Scientist: The target is cyclic di-GMP phosphodiesterase YahA from Rhodobacterales.

Target sequence: MGKEDRKLRRAAKSSPLDWALDGRDQQTLDMVNEAIQHKEVLLAYQPVVFAENPTMAAHFEALIRVLDETGRVIPARDFFAQVEVSEAGRKLDCLSLSMGLKTLRDNPDIVLSINMSARSIGYRNWKHILNSNLKRDPTLGRRLILEISETSVMQVPELVMDFMDEYQQHSVAFALDDYGADLTSYRHLKDFSFNYIKLDASFAKSIQTDPKNQALTYAISYLAQQFGMFTVATRIESMDDASTLHGLGVRCLQGYCFGAPTVNPPRDENKNSKSAA

Starting minibinder: MASKSSSSSSALISMFQSRLSAFQRRRRRNNDDDDDDDEEEKKMRKELLKIAREMNATQLFQALRIIQNFGAGGGGSRRELADSVYRIARDA

Modelled complex:
């Protein structure tokens, strides 16, 4: 970055800071902080199905939601990037973990995945929530999947490796999320003990007619199988896409054609009370 | 067909884990690649699959995780077991 570029960025950033660029980000942060303060944070749950039989939910993903000032449910994609590295993001990770673990305690026959940032490994409150729950109910570990994005892992890979080694001793499983969104060395997959690789959503786009994405999906699925991992494809919108992905070696599928996220806590697959999401 | 009620769910998972643990302990003691070891391994795999066929969807997924967690590096026989357990979902 040149000296003149630094000066122009300072001049474009009003005192105190980036008023013009930060205004929308600050509104999002304020909304999230208000939701946390007023306990207007909840989880939605989305089924992840077997590609071999998409009528069968293998597990559910817990997805953080906040309510805005009008009571509208705001999905994570609309706010999480703006708060992820802030104190609000750390609080949301704690709430997601706490509420998700409560759902697992209340529903002993389900498996649940819960999103986390690698930064939460160093946050004492987050680890306390995890440790205290695993001590209370040792069966929770085998029903818990922690999802960490590829980008987050690569910020602190040694810390994540050590954390995974520690908690896999408690039967906690790990999913690598958004895999392939960036240039990734497959050598790092050799060193990490992930149970699941969740393909970036871009792989599923036009999968039936995109031979390059078909080849990449096949190669990743083959590599995953050799390392004892399952691939998961997300944002699947049709059964034809699902069939194509299954033929490429993908073991689990997630998307609206199998079920949208709902705020009702999941129950065992034998009994579901109907409540609108 | 047996009922897959929630009252039996932890029993099936515990049984599967116990049999897999016993299977791995037996393999560690046997250093030979003779036909008796191969036949014993086939019998134990068959027993594990018998248990898995009684499982519902979430139990089956937990069994797959138990297989994943038992073998660092995922030996070929463990991959074959995981593939066989996964395919049970087809008929569930």
């Amino acid at each position: 970055m040149g000296k003149e570029d630094r000066k122009l960025r300072r001049a474009a950033k009003s005192s105190p800071l980036d008023w013009a660029l930060d205004g929308r980000d600050q509104q999002t942060l304020d909304m999230v902080n208000e939701a946390i303060q007023h306990k207007e944070v909840l989880l939605a749950y989305q089924p992840v199905v077997f590609a071999e039989n998409p009528t069968m939910a293998a597990h559910f993903e817990a997805l953080i939601r906040v309510l805005d000032e009008t009571g509208r449910v705001i999905p994570a994609r609309d706010f999480f990037a703006q708060v992820e590295v802030s104190e609000a993001g750390r609080k949301l990770d704690c709430l997601s973990l706490s509420m998700g673990l409560k759902t697992l305690r209340d529903n002993p026959d389900i498996v649940l995945s819960i999103n986390m940032s690698a930064r939460s490994i160093g946050y004492r409150n987050w680890k306390h929530i995890l440790n205290s729950n695993l001590k209370r109910d040792p069966t929770l570990g085998r029903r818990l999947i922690l999802e960490i994005s590829e980008t987050s892992v690569m910020q602190v890979p040694e810390l994540v490796m050590d954390f995974m080694d520690e908690y896999q001793q408690h039967s906690v499983a790990f999913a690598l999320d958004d895999y392939g969104a960036d240039l990734t060395s497959y050598r790092h997959l050799k060193d990490f003990s992930f149970n699941y690789i969740k393909l970036d959503a871009s792989f599923a786009k036009s999968i039936q007619t995109d031979p390059k994405n078909q080849a990449l999906t096949y190669a990743i699925s083959y590599l995953a199988q050799q390392f004892g991992m399952f691939t998961v494809a997300t944002r699947i919108e049709s059964m034809d896409d699902a069939s194509t992905l299954h033929g490429l070696g993908v073991r689990c599928l997630q998307g609206y054609c199998f079920g949208a996220p709902t705020v009702n806590p999941p129950r065992d697959e034998n009994k579901n009370s109907k409540s609108a999401a | 067909m047996a009922s897959k009620s929630s009252s039996s769910s932890s029993a099936l998972i515990s049984m599967f884990q116990s049999r897999l643990s016993a299977f791995q302990r037996r393999r560690r003691r046997n250093n030979d690649d003779d036909d008796d070891d191969d036949e014993e391994e086939k019998k134990m795999r068959k027993e594990l699959l018998k248990i898995a066929r009684e499982m519902n969807a979430t139990q089956l997924f937990q069994a797959l995780r138990i297989i994943q967690n038992f073998g660092a590096g995922g030996g070929g026989s463990r991959r074959e077991l995981a593939d066989s357990v996964y395919r049970i979902a087809r008929d569930a």

Colleague: Every structure and binding effect here is computed, not measured.

Scientist: Is it correct that N69H/Y86F outperforms our reference, the starting design, in predicted binding?

Colleague: Correct, and it becomes the reference. On the binder's fourth helix, F86 still rests against target F50, E52, F230 and R251, giving up tyrosine's hydrogen bonds to the E52 and R251 backbone. That suggests the ring matters more than the hydroxyl. Binder position 69, on the third helix, only grazes the target either way. Neither mutation can take sole credit.

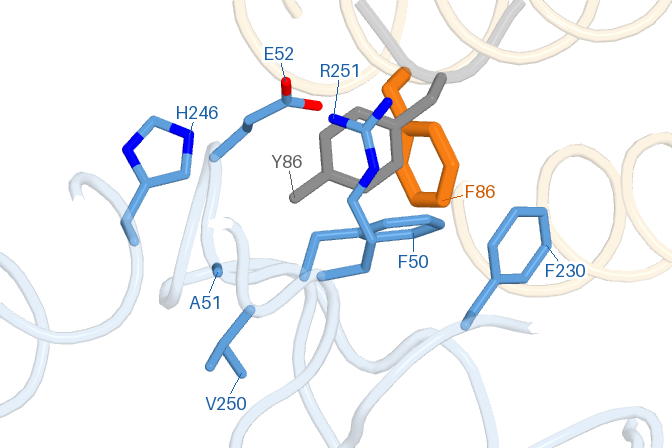
Y86F, with the old side chain gray, the new one orange and target residues including F50, E52, F230 and R251 blue. Each close-up shows one of several predicted models, with close polar atoms joined by dashes; the text counts only contacts that most of the models share.

Scientist: Is predicted binding impaired by F61T/A89I?

Colleague: Not at all; it's enhanced, and both mutations join the reference. On the third helix, F61 lies against target F50, A58, H59, V111, I145 and Y196. The smaller threonine keeps A58 and V111 and hydrogen-bonds to the A58 backbone, perhaps letting the helix settle better. On the fourth helix, I89 retains alanine's packing against target F50 and backbone bond to N53. Either change could be responsible.

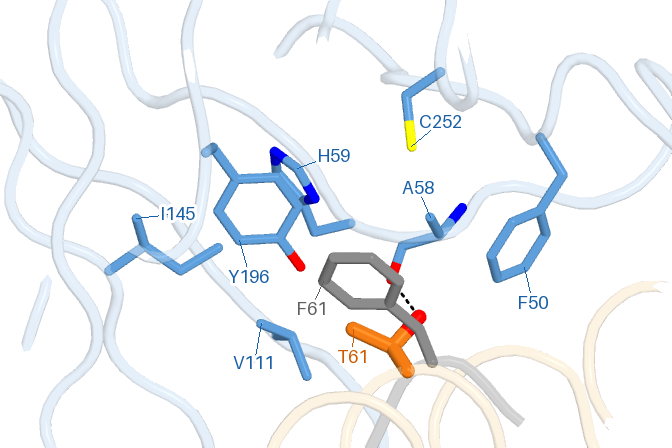
F61T among target F50, A58, H59, V111, I145 and Y196.

Scientist: Frankly, is I89L/A92F bad news for binding?

Colleague: Yes, predicted binding suffers badly. In the reference, I89 touches target F50, the terminal A92 touches M56, and both bond to N53 through their backbones. A reshaped side chain and a bulky ring might crowd this corner, but the variant can't be placed reliably, so that is conjecture.

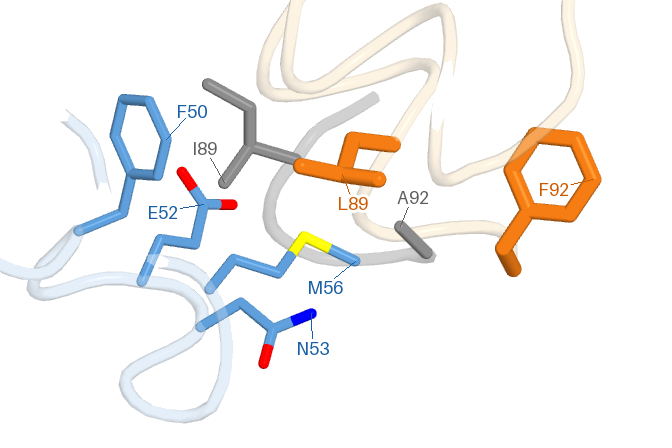
I89L/A92F beside target F50, E52, N53 and M56.

Scientist: Say whether R65K/F86T raises predicted binding.

Colleague: It doesn't; it lowers it. Binder R65, on the third helix, hydrogen-bonds to the backbone of target G141, R142, L144 and S171. The variant sits differently, with K65 forming a salt bridge to target E52 and T86 finding no lasting partner. Losing arginine's spread of hydrogen-bond donors, the aromatic ring or both probably undoes the original fit.

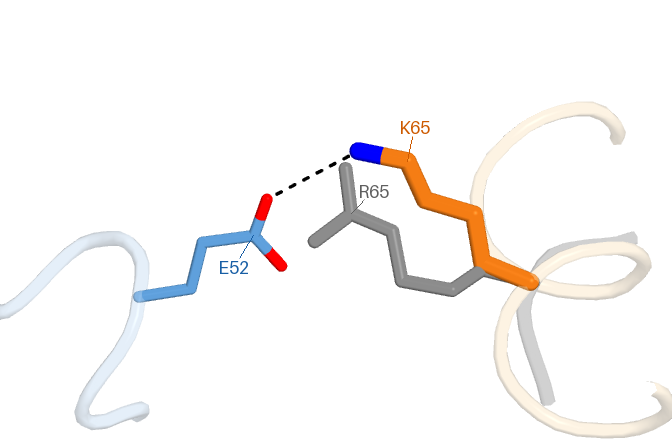
R65K near target E52, with the reference overlaid on the variant's pose.

Scientist: Is it fair to say S9H/D83E outperforms the reference?

Colleague: No, it's predicted to underperform by far. S9, on the first helix, only brushes target D109, and H9 has no consistent contact. D83, on the fourth, forms a salt bridge with target R251, whereas E83 meets Y186 and L223 in another binding arrangement. The charge is unchanged, so reach may matter, though histidine could contribute.

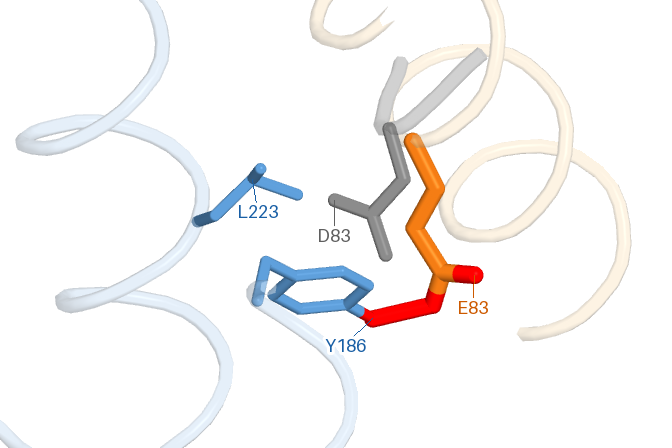
D83E near target Y186 and L223, with the reference overlaid on the variant's pose.

Scientist: Does Q17R/A57G impair predicted binding?

Colleague: Yes, severely. On the first helix, Q17 has no regular partner, but R17 lies against target R142, bringing positive charges together. On the third, glycine removes A57's packing against target M56. Repulsion or lost packing could explain it; this step can't separate them.

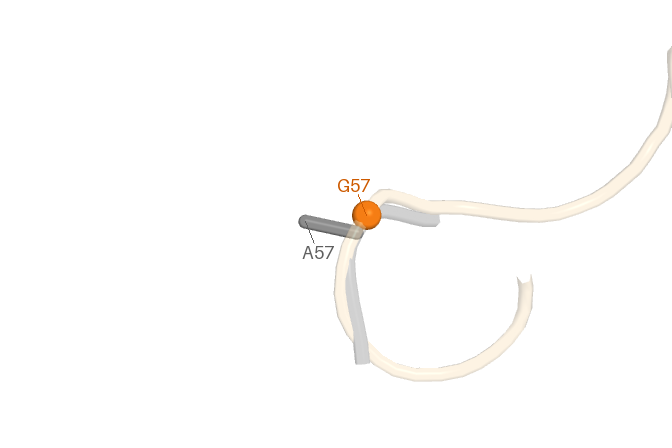
A57G, with the reference overlaid on the variant's pose.

Scientist: Is I13E/R65Q bad news, then?

Colleague: Yes, expected binding suffers greatly, and no dependable placement emerges. I13, on the first helix, only skims target R142, while R65 bonds to the target backbone and packs against R142 and A173. Shorter, neutral glutamine probably can't reproduce that network, although the new charge at binder position 13 may also matter.

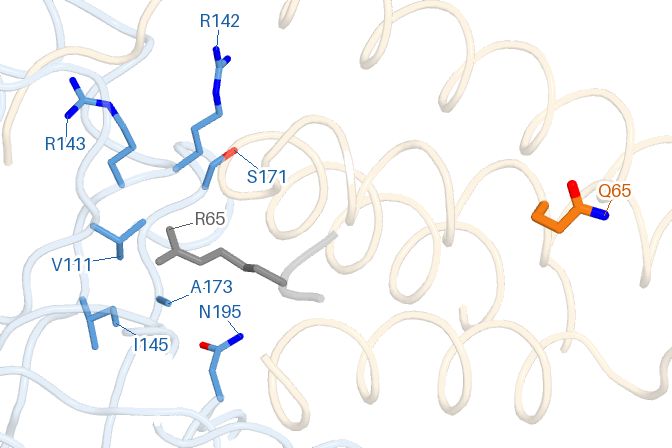
R65Q laid onto the reference pose, near target R142, R143, S171 and A173.

Scientist: Tell me whether L64F/R90Q raises binding.

Colleague: It doesn't; predicted binding falls steeply. L64, on the third helix, nestles against target F50 and F230, while R90, on the fourth, hardly reaches E52 and N53. Phenylalanine may be too bulky for leucine's space, but the variant's position is too uncertain to confirm that.

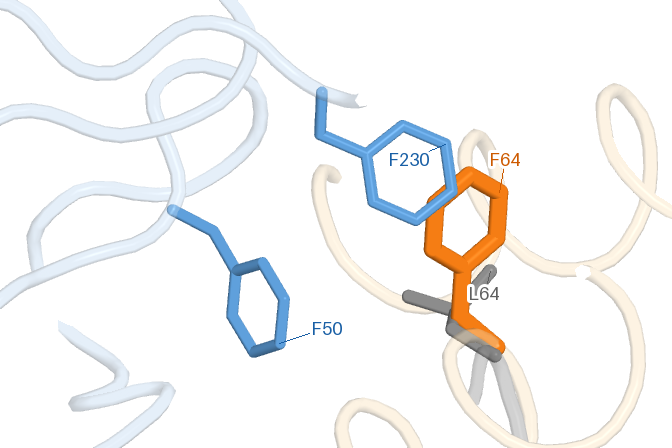
L64F laid onto the reference pose, beside target F50 and F230.

Scientist: Would it be correct to say A2S/A57G beats the reference?

Colleague: No, predicted binding is on par, so the reference stays. Binder position 2, on the first helix, makes no stable contact either way. G57 only brushes target M56 and its neighbours, and binder A92 also loses its M56 packing. Since glycine is tolerated here, Q17R looks the likelier cause of the earlier drop.

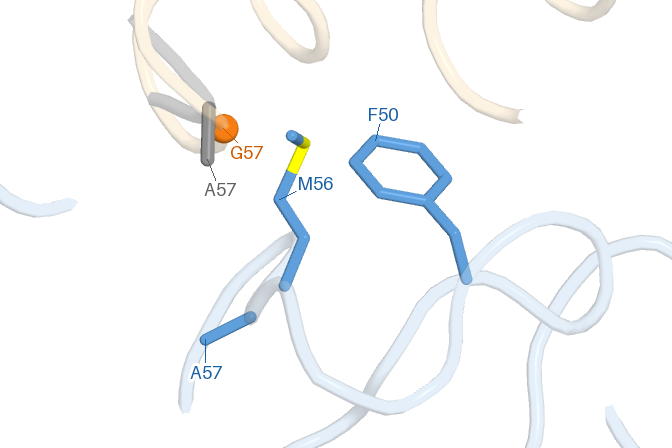
A57G beside target F50, M56 and A57.

Scientist: Is binding impaired by S5R/L60A?

Colleague: Yes, heavily, according to the prediction. S5, on the first helix, has no persistent contact, and L60, on the third, scarcely meets target M56. The variant has no trustworthy pose, and those contacts don't explain the loss. Leucine might support the binder's own fold.

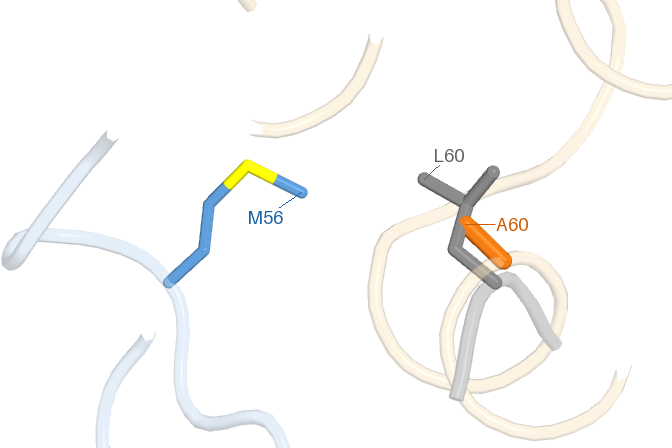
L60A laid onto the reference pose, near target M56.

Scientist: Is S10E/F86W bad news for predicted binding?

Colleague: Yes, it suffers a large drop. Binder position 10, on the first helix, loses a faint touch on target R142. W86 keeps target F50 and E52 but trades F230 and R251 for N53 and M56. The binder shifts, and its Q62 and R65 lose hydrogen bonds to target R142 and G141, respectively. The larger ring may be displacing it.

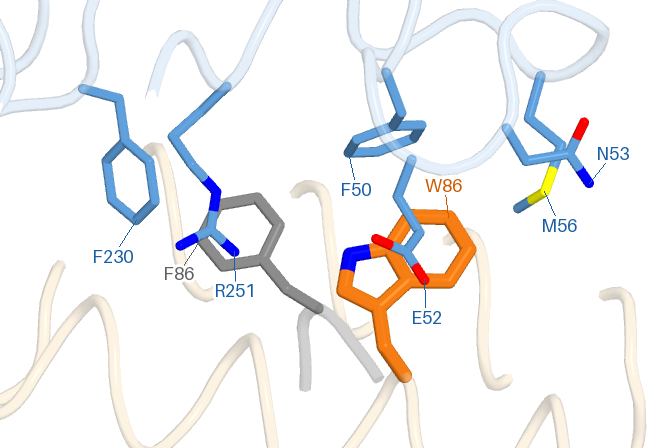
F86W among target F50, E52, N53, M56, F230 and R251.

Scientist: Say whether A2L/T61I raises binding.

Colleague: It doesn't; computed binding is lower. Binder position 2 still has no steady partner. I61 packs against target F50 and A58, but loses V111 and lacks the hydroxyl that bonds to the A58 backbone. Together with the F61T step, this suggests a small polar side chain suits the spot better than a larger hydrophobic one.

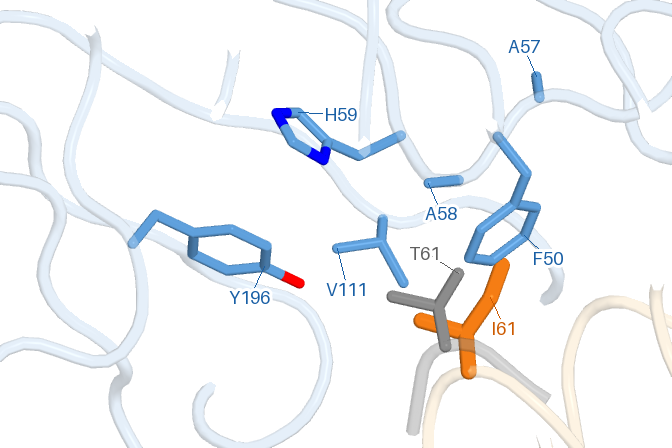
T61I among target F50, A58, H59, V111 and Y196.

Scientist: Is it correct that F86W/A92V outperforms the reference?

Colleague: No, its predicted binding is far weaker. W86 again leaves target F230 and R251 for N53 and M56 as the binder shifts. V92 loses alanine's contacts with target N53 and M56. The same rearrangement with different accompanying mutations points toward tryptophan, without isolating it.

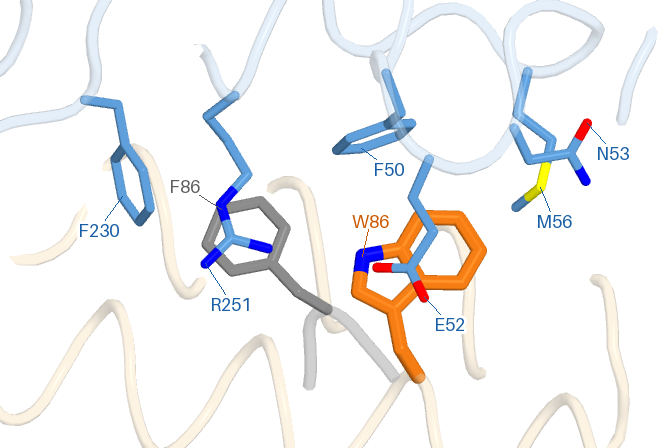
F86W with target F50, E52, N53, M56, F230 and R251.

Scientist: Does R65K/H69N impair binding?

Colleague: Yes, the predicted loss is large. Binder position 69 has no lasting contact as either residue. K65 abandons arginine's backbone bonds and lies against target Y218 in a different pose. Lysine now accompanies a relocated binder twice, suggesting positive charge alone is insufficient.

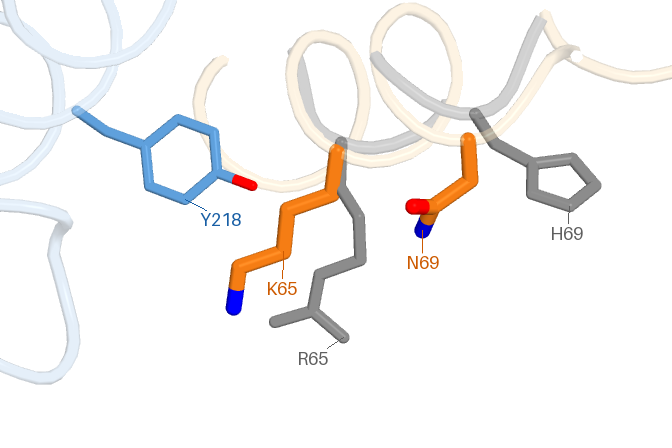
R65K/H69N with target Y218, the reference overlaid on the variant's pose.

Scientist: Honestly, is S10D/Q68M bad news?

Colleague: Yes, modelled binding suffers sharply. Q68, on the third helix, hydrogen-bonds to target N195 and the G228 backbone. In a changed orientation, M68 packs against target F50, Y196, F230 and C252, bonding to N195 only through its own backbone. Glutamine's amide may help fix the orientation. However, D10 loses serine's light touch on target R142, and both variants with an acid there fare poorly, so the cause is ambiguous.

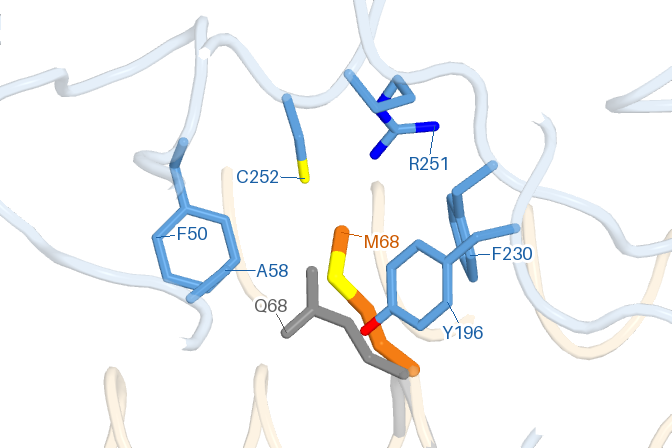
Q68M near target F50, Y196, F230 and C252, with the reference overlaid on the variant's pose.

Scientist: Which design is best overall?

Colleague: The one carrying F61T/N69H/Y86F/A89I, predicted to bind far better than the start, with a confidently modelled interface.

Final sequence: MASKSSSSSSALISMFQSRLSAFQRRRRRNNDDDDDDDEEEKKMRKELLKIAREMNATQLTQALRIIQHFGAGGGGSRRELADSVFRIIRDA

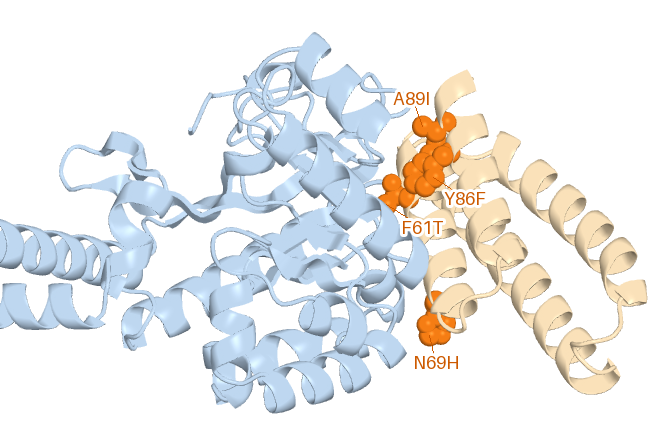
The final complex, with the target pale blue, the binder pale orange and the F61T/N69H/Y86F/A89I side chains as orange spheres.

Scientist: So what does this target want from a binder?

Colleague: The predictions favor an interface carried by the third and fourth helices. Binder L64, F86 and I89 supply hydrophobic packing around target F50, with L64 and F86 also covering F230. Polar groups meet the target's backbone: a small hydroxyl-bearing residue at binder position 61, arginine at 65 and glutamine at 68, supported by T58. Binder Q62 bonds to target R142, and an aspartate at binder position 83 pairs with target R251.

Because the mutations come in pairs, the cautions are inferences. On the binder, the predictions argue against extra bulk at 61, 64 and 92, tryptophan or threonine at 86, replacing R65, and placing a positive residue at 17 beside target R142.